# Editing a minibinder against a HutD family protein

The target is a HutD family protein from Myxococcota, possibly a single domain of it.

Target sequence: MRRLRSTDYRRMPWKNGGGTTTEIAIEPKEAGLAGERFLWRVSIADVASDGPFSRFEGYDRHIMLLEGAGMTLDAGAHGRFTLAPLVPQTFSGDWDVTGTLTAGAVRDFNLMVDRARASSTLEVVHIEQPMQLSVANEETCIAHILEGRLSEADASDTLILDSEAVLTPIGSTRLAIGRITRM

Starting minibinder: NLLEKYKKKGKKRKAYGYTYISAKVKKSDMPELEKEVKEELGTEVAIDKKKYDPKSDYVPVFISEHDGN

Predicted structure:
């Protein structure tokens, strides 16, 4: 089990000036520095303006709204959808996507996974009792604390798990659970 | 600053939501460039090990910028 705090995250302002990405984790750690293809990345975006999404060709993308009034993703012929709070949506990094803010800035949670090497899911769970998190061989689970806390981690902390664990909440706790299954 | 200097000199390519700048950086510039890259871009300077020559006064590097959402 690896535990990350907000002070471990890498904050990257966007080249286009429209927002900031806070990279929580990337696998392998060095992939984003030299242009190497990463297996997966988990991040939070602060989106300040309308604009195009970057292309992440070959990646499955999971996105959900954390804060703000909303954002609509227009993927042209592939469809159009509006983010709702804590409801994960899936789209392809291959698509040409434009984001339009409903009313002011938003924050969104992102998980990107190389579809040639893994499948993935993103869900939100609310726990008030200890929860056993199963992790199979070839799986990685990412537990991000959205609200509340665990006995061993605070709000905004992230756990990266390659084996099963029990997550023990202190009070009502909300988690984003990403599951990555290598093929 | 040094970051703007090397962004002008370097070759750009895009990959996986980043813009990468390949540049040869004077060894004496490396500490300040590393600081500027971390503070302004939130990334790190990566040495291009394939082109590295310990006898040279210049270090071949990659500088990365995050493109957008």
């Amino acid at each position: 089990m690896r535990r990350l705090r907000s002070t471990d995250y890498r904050r990257m302002p966007w080249k286009n000036g429209g927002g900031t990405t806070t990279e929580i984790a990337i696998e392998p750690k060095e992939a984003g520095l030299a242009g190497e293809r990463f297996l997966w990345r988990v991040s939070i975006a602060d989106v300040a303006s309308d604009g195009p999404f970057s292309r992440f060709e070959g990646y499955d993308r999971h996105i959900m709204l954390l804060e703000g009034a909303g954002m609509t993703l227009d993927a042209g012929a592939h469809g159009r959808f509006t983010l709702a709070p804590l409801v994960p949506q899936t789209f392809s990094g291959d698509w040409d996507v434009t984001g339009t803010l409903t009313a002011g800035a938003v924050r969104d949670f992102n998980l990107m996974v190389d579809r040639a090497r893994a499948s993935s899911t993103l869900e939100v769970v609310h726990i008030e009792q200890p929860m056993q998190l199963s992790v199979a061989n070839e799986e990685t689970c990412i537990a991000h604390i959205l609200e509340g806390r665990l006995s061993e981690a605070d709000a905004s902390d992230t756990l990266i798990l390659d084996s099963e664990a029990v997550l023990t909440p202190i009070g009502s706790t909300r988690l984003a659970i990403g599951r990555i299954t290598r093929m | 600053n040094l970051l703007e200097k090397y962004k002008k000199k370097g070759k750009k390519r895009k990959a996986y939501g980043y813009t990468y700048i390949s540049a040869k950086v004077k060894k004496s510039d490396m500490p300040e460039l590393e600081k500027e890259v971390k503070e302004e871009l939130g990334t790190e300077v990566a040495i291009d090990k394939k082109k590295y020559d310990p006898k040279s006064d210049y270090v071949p590097v990659f500088i990365s910028e995050h493109d957008g959402n």

All structures and binding outcomes here are computational predictions, and none has been measured.

## 1. R13E

R13E is predicted to be tolerated, and the starting design remains the reference. On the binder's first strand, Arg13 hydrogen bonds to the backbone of target Ala34, whereas glutamate finds no lasting partner. Reversing the charge makes little difference, which suggests that this bond is dispensable.

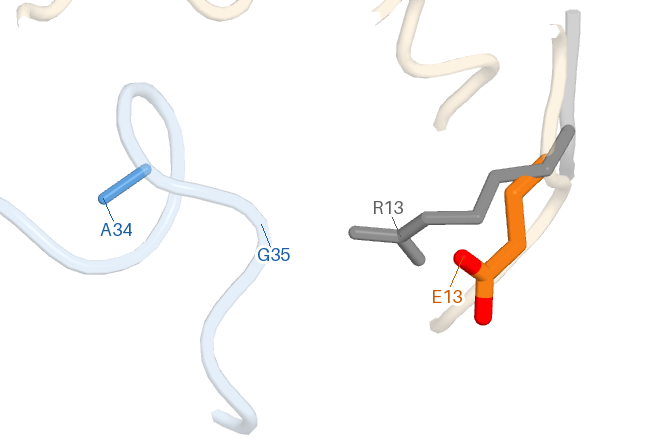
R13E beside target Ala34 and Gly35, with the old side chain gray, the new one orange and target residues blue. Only one of the repeated predictions is pictured each time, with dashes for its possible hydrogen bonds; a bond that most other predictions lack is treated as absent in the text.

## 2. R13F, D67A and N69L

Together, R13F, D67A and N69L come out behind in the prediction and are discarded. Phe13 loses the bond to target Ala34, while binder position 67 only grazes the target before and after. At the binder's C-terminus, Leu69 keeps asparagine's packing against target Trp14 and Phe53 and adds Ala45, Val47 and Met71, but the backbone hydrogen bond with target Ser54 disappears. The extra hydrophobic contact does not rescue the mutant, and no single edit can be blamed.

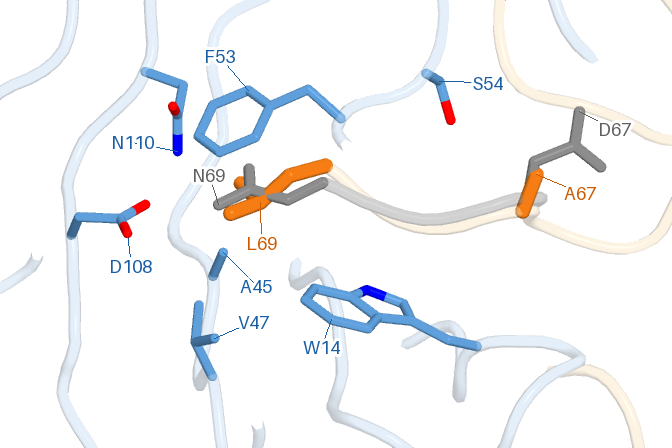
N69L and D67A among target Trp14, Ala45, Val47, Phe53, Ser54, Asp108 and Asn110.

## 3. Y18F

Y18F is predicted to stabilize the complex and becomes the reference. Tyr18, on the binder's second strand, packs against target Met12 and hydrogen bonds to target Glu23 and Arg41. Phenylalanine keeps only the packing. A hydroxyl must shed water to enter an interface, so one inference is that its bonds here do not repay that cost.

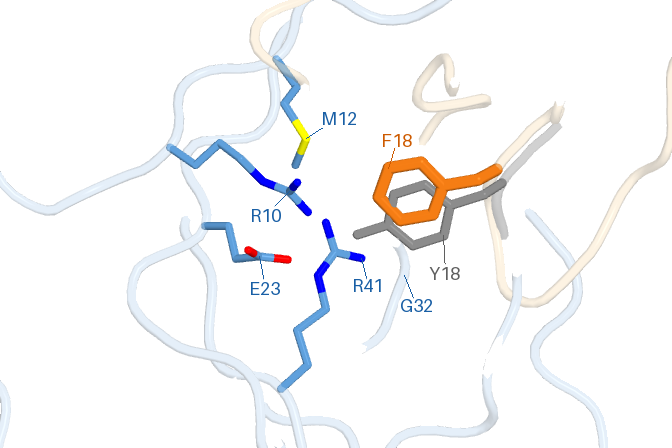
Y18F with target Arg10, Met12, Glu23, Gly32 and Arg41.

## 4. G42D

The prediction for G42D is unfavorable, so glycine stays. Gly42, in a binder loop, lightly brushes target residues 10 to 12. Aspartate packs against target Arg11 and Pro13 and forms a salt bridge with Arg11, but neighboring binder Thr43 loses its packing on target Met12. The loop may need glycine's small size or backbone freedom more than an added charge pair.

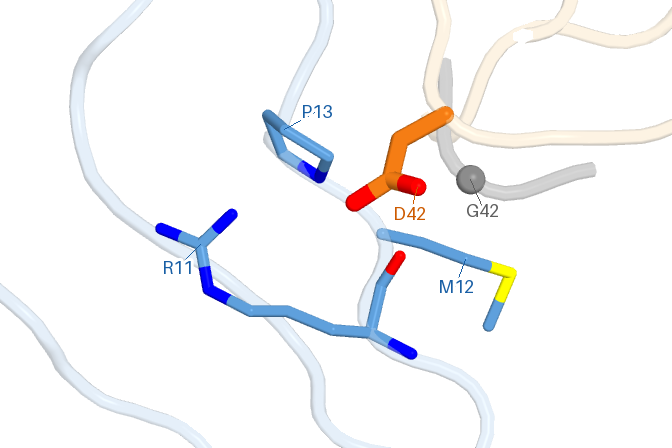
G42D next to target Arg11, Met12 and Pro13.

## 5. H66N

H66N makes no clear difference to predicted binding, and the reference stands. His66, on the binder's third strand, packs against target Met12, Trp14, Thr21 and Arg41 and hydrogen bonds to Arg41. Of these contacts, asparagine retains only Met12. Both residues form a backbone-to-backbone hydrogen bond with target Lys15, which may matter more than the ring does.

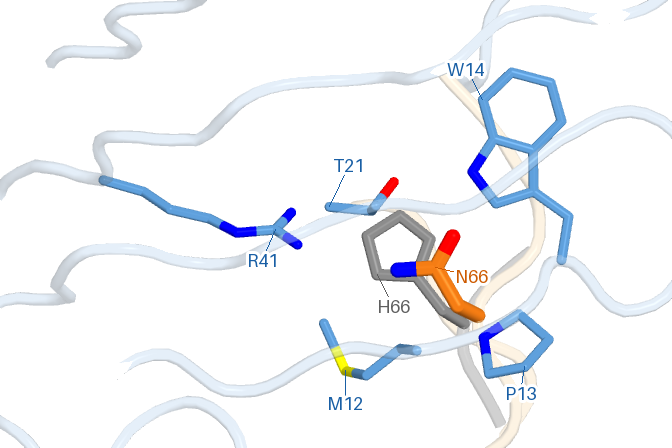
H66N facing target Met12, Pro13, Trp14, Thr21 and Arg41.

## 6. Y16L, E34K and S64A

The combination of Y16L, E34K and S64A is computed to be favorable, and all three edits enter the reference. In the loop between the binder's first two strands, Tyr16 lies against target Gly35, Glu36, Arg37 and Tyr59. Leucine keeps the last two and reaches target Phe56, a natural partner for a hydrophobic side chain.

Binder position 34, on the second helix, has no steady target contact in either form, and Ala64 gives up serine's faint touch on target Gly32. Leu16 is the most visible change at the interface, but its contribution is not isolated.

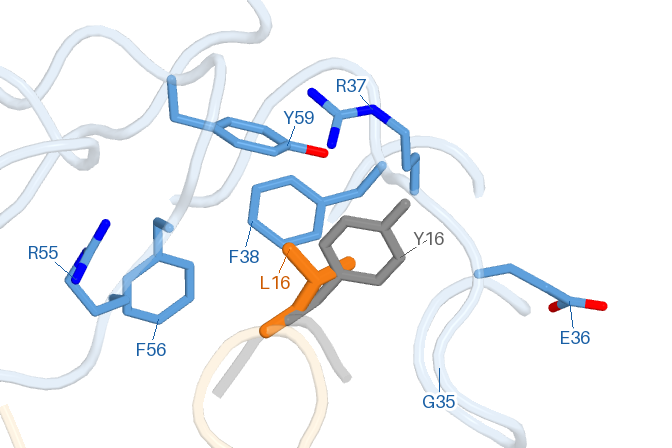
Y16L against target residues Gly35 to Phe38, Arg55, Phe56 and Tyr59.

## 7. H66N

On the updated reference, H66N is predicted to be tolerated and is not adopted. Asn66 loses histidine's hydrogen bond to target Arg41 but forms others to target Thr21 and the Met12 backbone. Packing on target Met12 and Trp14 persists, as does the backbone bond with Lys15. Either polar side chain seems able to find partners here.

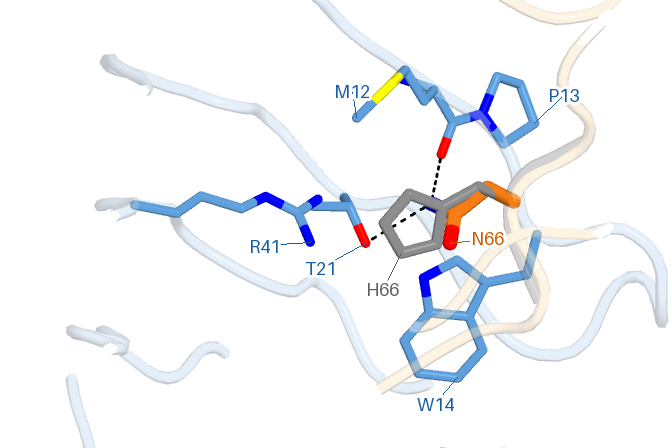
H66N near target Met12, Pro13, Trp14, Thr21 and Arg41.

## 8. A46V

A46V is predicted to be advantageous and is carried forward. This binder loop position packs against target Leu33 before and after the edit, and valine's extra methyl groups plausibly cover the leucine more fully. Small adjustments elsewhere may also help: binder Phe18 now reaches target Gly32, and the backbone of binder Gly42 hydrogen bonds to target Arg10.

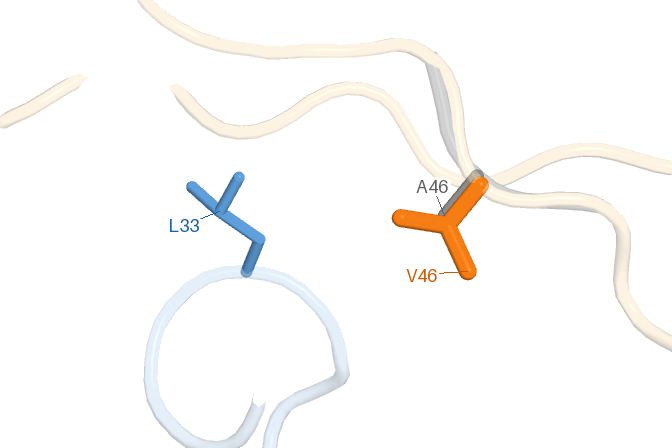
A46V beside target Leu33.

## 9. L16F, F18R and L41E

L16F, F18R and L41E together are predicted to destabilize the complex severely, leaving the reference in place. Phe16 keeps leucine's contacts and adds target Phe38 and Phe56. Glu41, on the binder's second helix, packs against target Pro13, which leucine only skims.

Arg18 bonds to the backbone of target Gly32, but abandons the ring's packing on Met12, Gly32 and Leu33 and brings a positive charge close to target Arg10. Binder Thr43 also loses hold of target Met12 and Leu33. Uncovering this hydrophobic patch is a plausible cause, though the edits cannot be separated.

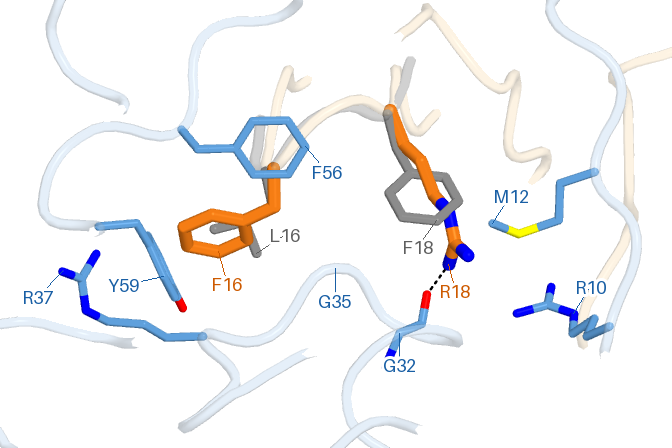
L16F and F18R with target Arg10, Met12, Gly32, Gly35, Arg37, Phe56 and Tyr59.

## 10. Y20F

With Y20F the prediction is essentially level, and the reference keeps tyrosine. On the binder's second strand, Tyr20 hydrogen bonds to the backbone of target Gly32 and packs against target Leu33 and Gly35. Phenylalanine preserves the packing without the bond, so the hydroxyl appears to add little.

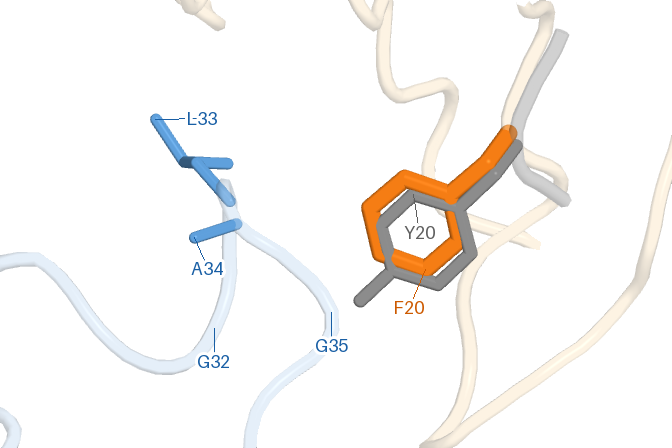
Y20F over target Gly32, Leu33, Ala34 and Gly35.

## 11. Y20S

Y20S is predicted to be damaging and is set aside. Serine is too short to reproduce tyrosine's contacts and makes only a glancing one with target Leu33. The salt bridge between binder Glu44 and target Arg10 also disappears. Read alongside Y20F, this points to the ring as the useful part of the residue.

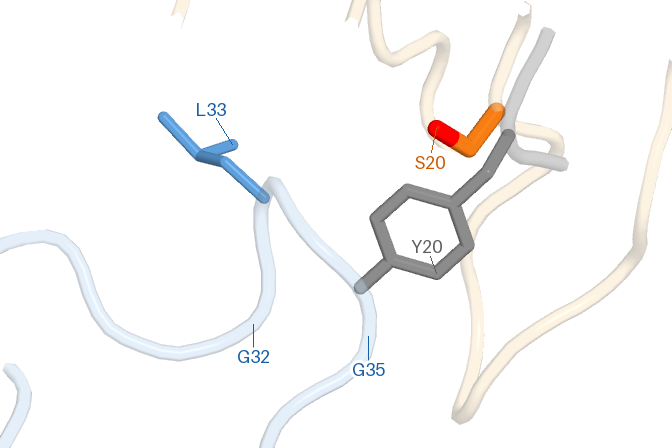
Y20S near target Gly32, Leu33 and Gly35.

## 12. A15Y and Y20F

Paired, A15Y and Y20F come out ahead in the prediction, and both join the reference. Ala15, on the binder's first strand, has no steady target contact, whereas tyrosine packs against target Gly35 and Glu36. Glycine leaves its backbone exposed, offering a surface on which a ring can lie. Adjacent binder Leu16 trades target Gly35 for Phe38 and Phe56.

Phe20 again keeps its packing and drops the hydrogen bond. Because Y20F alone is neutral on the same reference, Tyr15 probably supplies the gain.

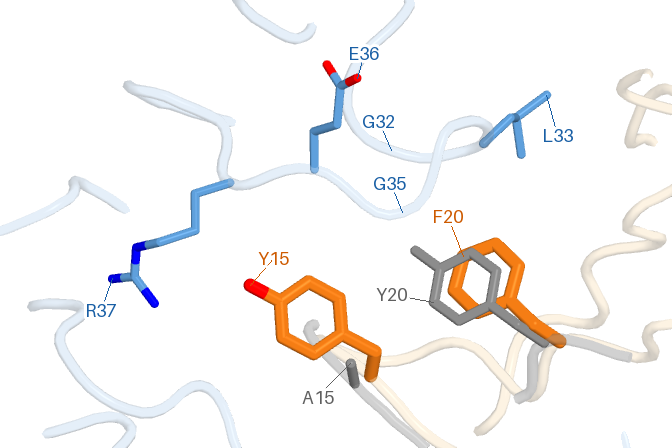
A15Y and Y20F along target Gly32, Leu33, Gly35, Glu36 and Arg37.

## 13. Y15P

Y15P falls far behind in the prediction, so tyrosine is retained. Proline loses the packing on target Glu36 and scarcely reaches Gly35. The disruption spreads, with binder Leu16 leaving target Phe38 and binder Phe18 leaving target Gly32 and Leu33. Proline restricts the backbone and lacks an amide hydrogen, so it may distort the strand and turn that position these residues.

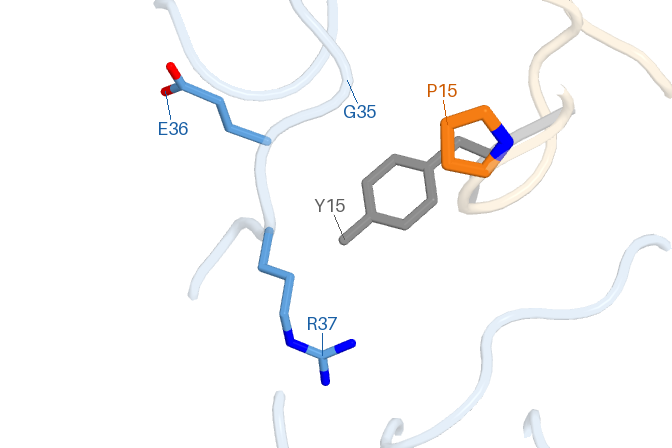
Y15P beside target Gly35, Glu36 and Arg37.

## 14. K14E, K27R and H66N

As a set, K14E, K27R and H66N are predicted to be tolerated, and the reference is unchanged. Glu14, on the binder's first strand, comes just within reach of target Lys15, where the original lysine has no steady contact. Binder position 27, on the second helix, has no regular partner either way. Asn66 loses histidine's contacts with target Trp14 and Arg41, but hydrogen bonds to Thr21 and keeps the Met12 packing and Lys15 backbone bond.

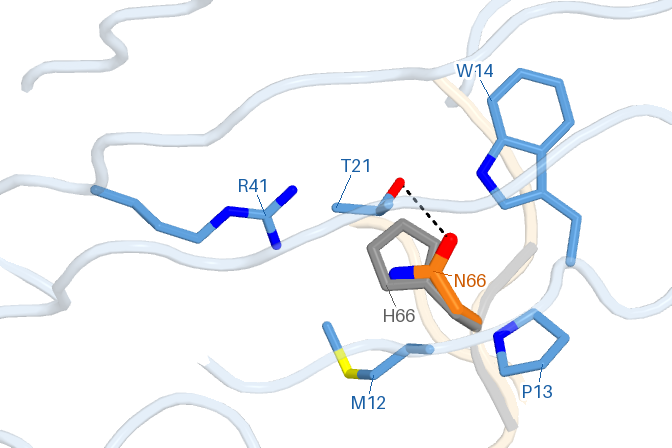
H66N alongside target Met12, Pro13, Trp14, Thr21 and Arg41.

## 15. F18R, T43V and N69H

The mutant carrying F18R, T43V and N69H is computed to be unfavorable and is not kept. Arg18 bonds to the backbone of target Gly32 but loses phenylalanine's packing on Met12 and Leu33. Val43 covers target Met12 and Leu33 just as threonine does. His69 preserves asparagine's contacts, adding packing on target Ala45 and Asp108 and further hydrogen bonding to Arg61. Both mutants containing Arg18 fare worse, which makes it a suspect, although it is never tested alone.

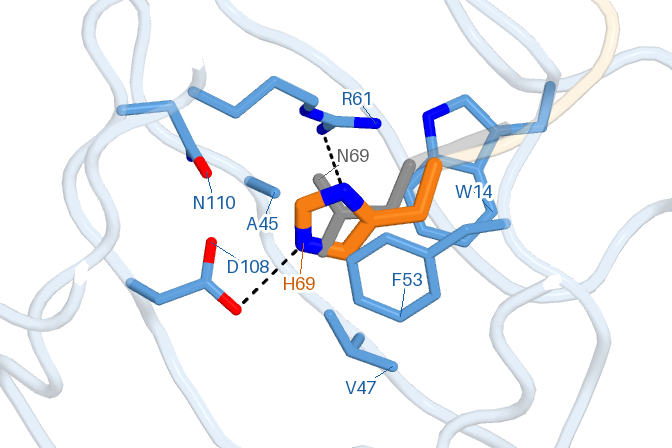
N69H among target Trp14, Ala45, Val47, Phe53, Arg61, Asp108 and Asn110.

## The resulting design

The best design overall is mutant 12, which carries A15Y, Y16L, Y18F, Y20F, E34K, A46V and S64A. It comes out far ahead of the starting design in the prediction, and its interface is modelled with confidence.

Final sequence: NLLEKYKKKGKKRKYLGFTFISAKVKKSDMPELKKEVKEELGTEVVIDKKKYDPKSDYVPVFIAEHDGN

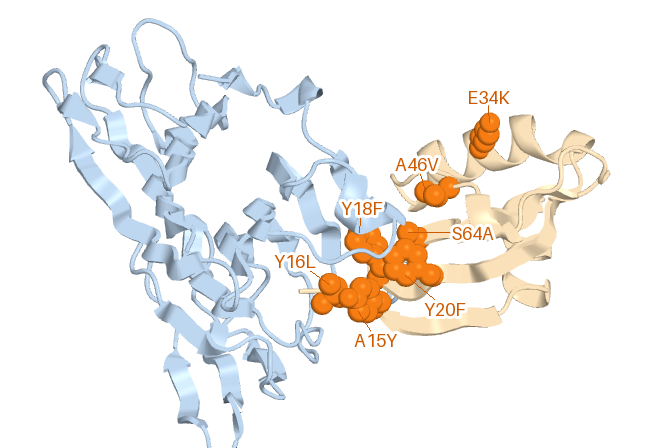
The final complex, with the target pale blue, the binder pale orange and side chains that differ from the start as orange spheres.

## What this target wants from a binder

The predictions favor hydrophobic coverage of target Met12 and the stretch from Gly32 to Glu36. On the binder, that means phenylalanine at 18, an aromatic ring at 20, tyrosine at 15 and valine at 46, supported by Thr43. Binder Leu16, adopted as part of a group, extends the interface to target Arg37, Phe38, Phe56 and Tyr59.

Polar contacts surround this packing. Binder Gly42 and Glu44 engage target Arg10 through a backbone hydrogen bond and a salt bridge. Binder position 66 pairs with the backbone of target Lys15 and accepts histidine or asparagine. Binder Asn69 rests against target Trp14 and Phe53 while bonding to Arg61 and Asp108.

The predictions argue against proline at binder position 15, serine at 20 and aspartate at 42. Arginine at 18 and leucine or histidine at 69 warrant caution, though they appear only alongside other edits. Across these mutants, preserving snug nonpolar packing is favored more consistently than adding hydrogen bonds or salt bridges.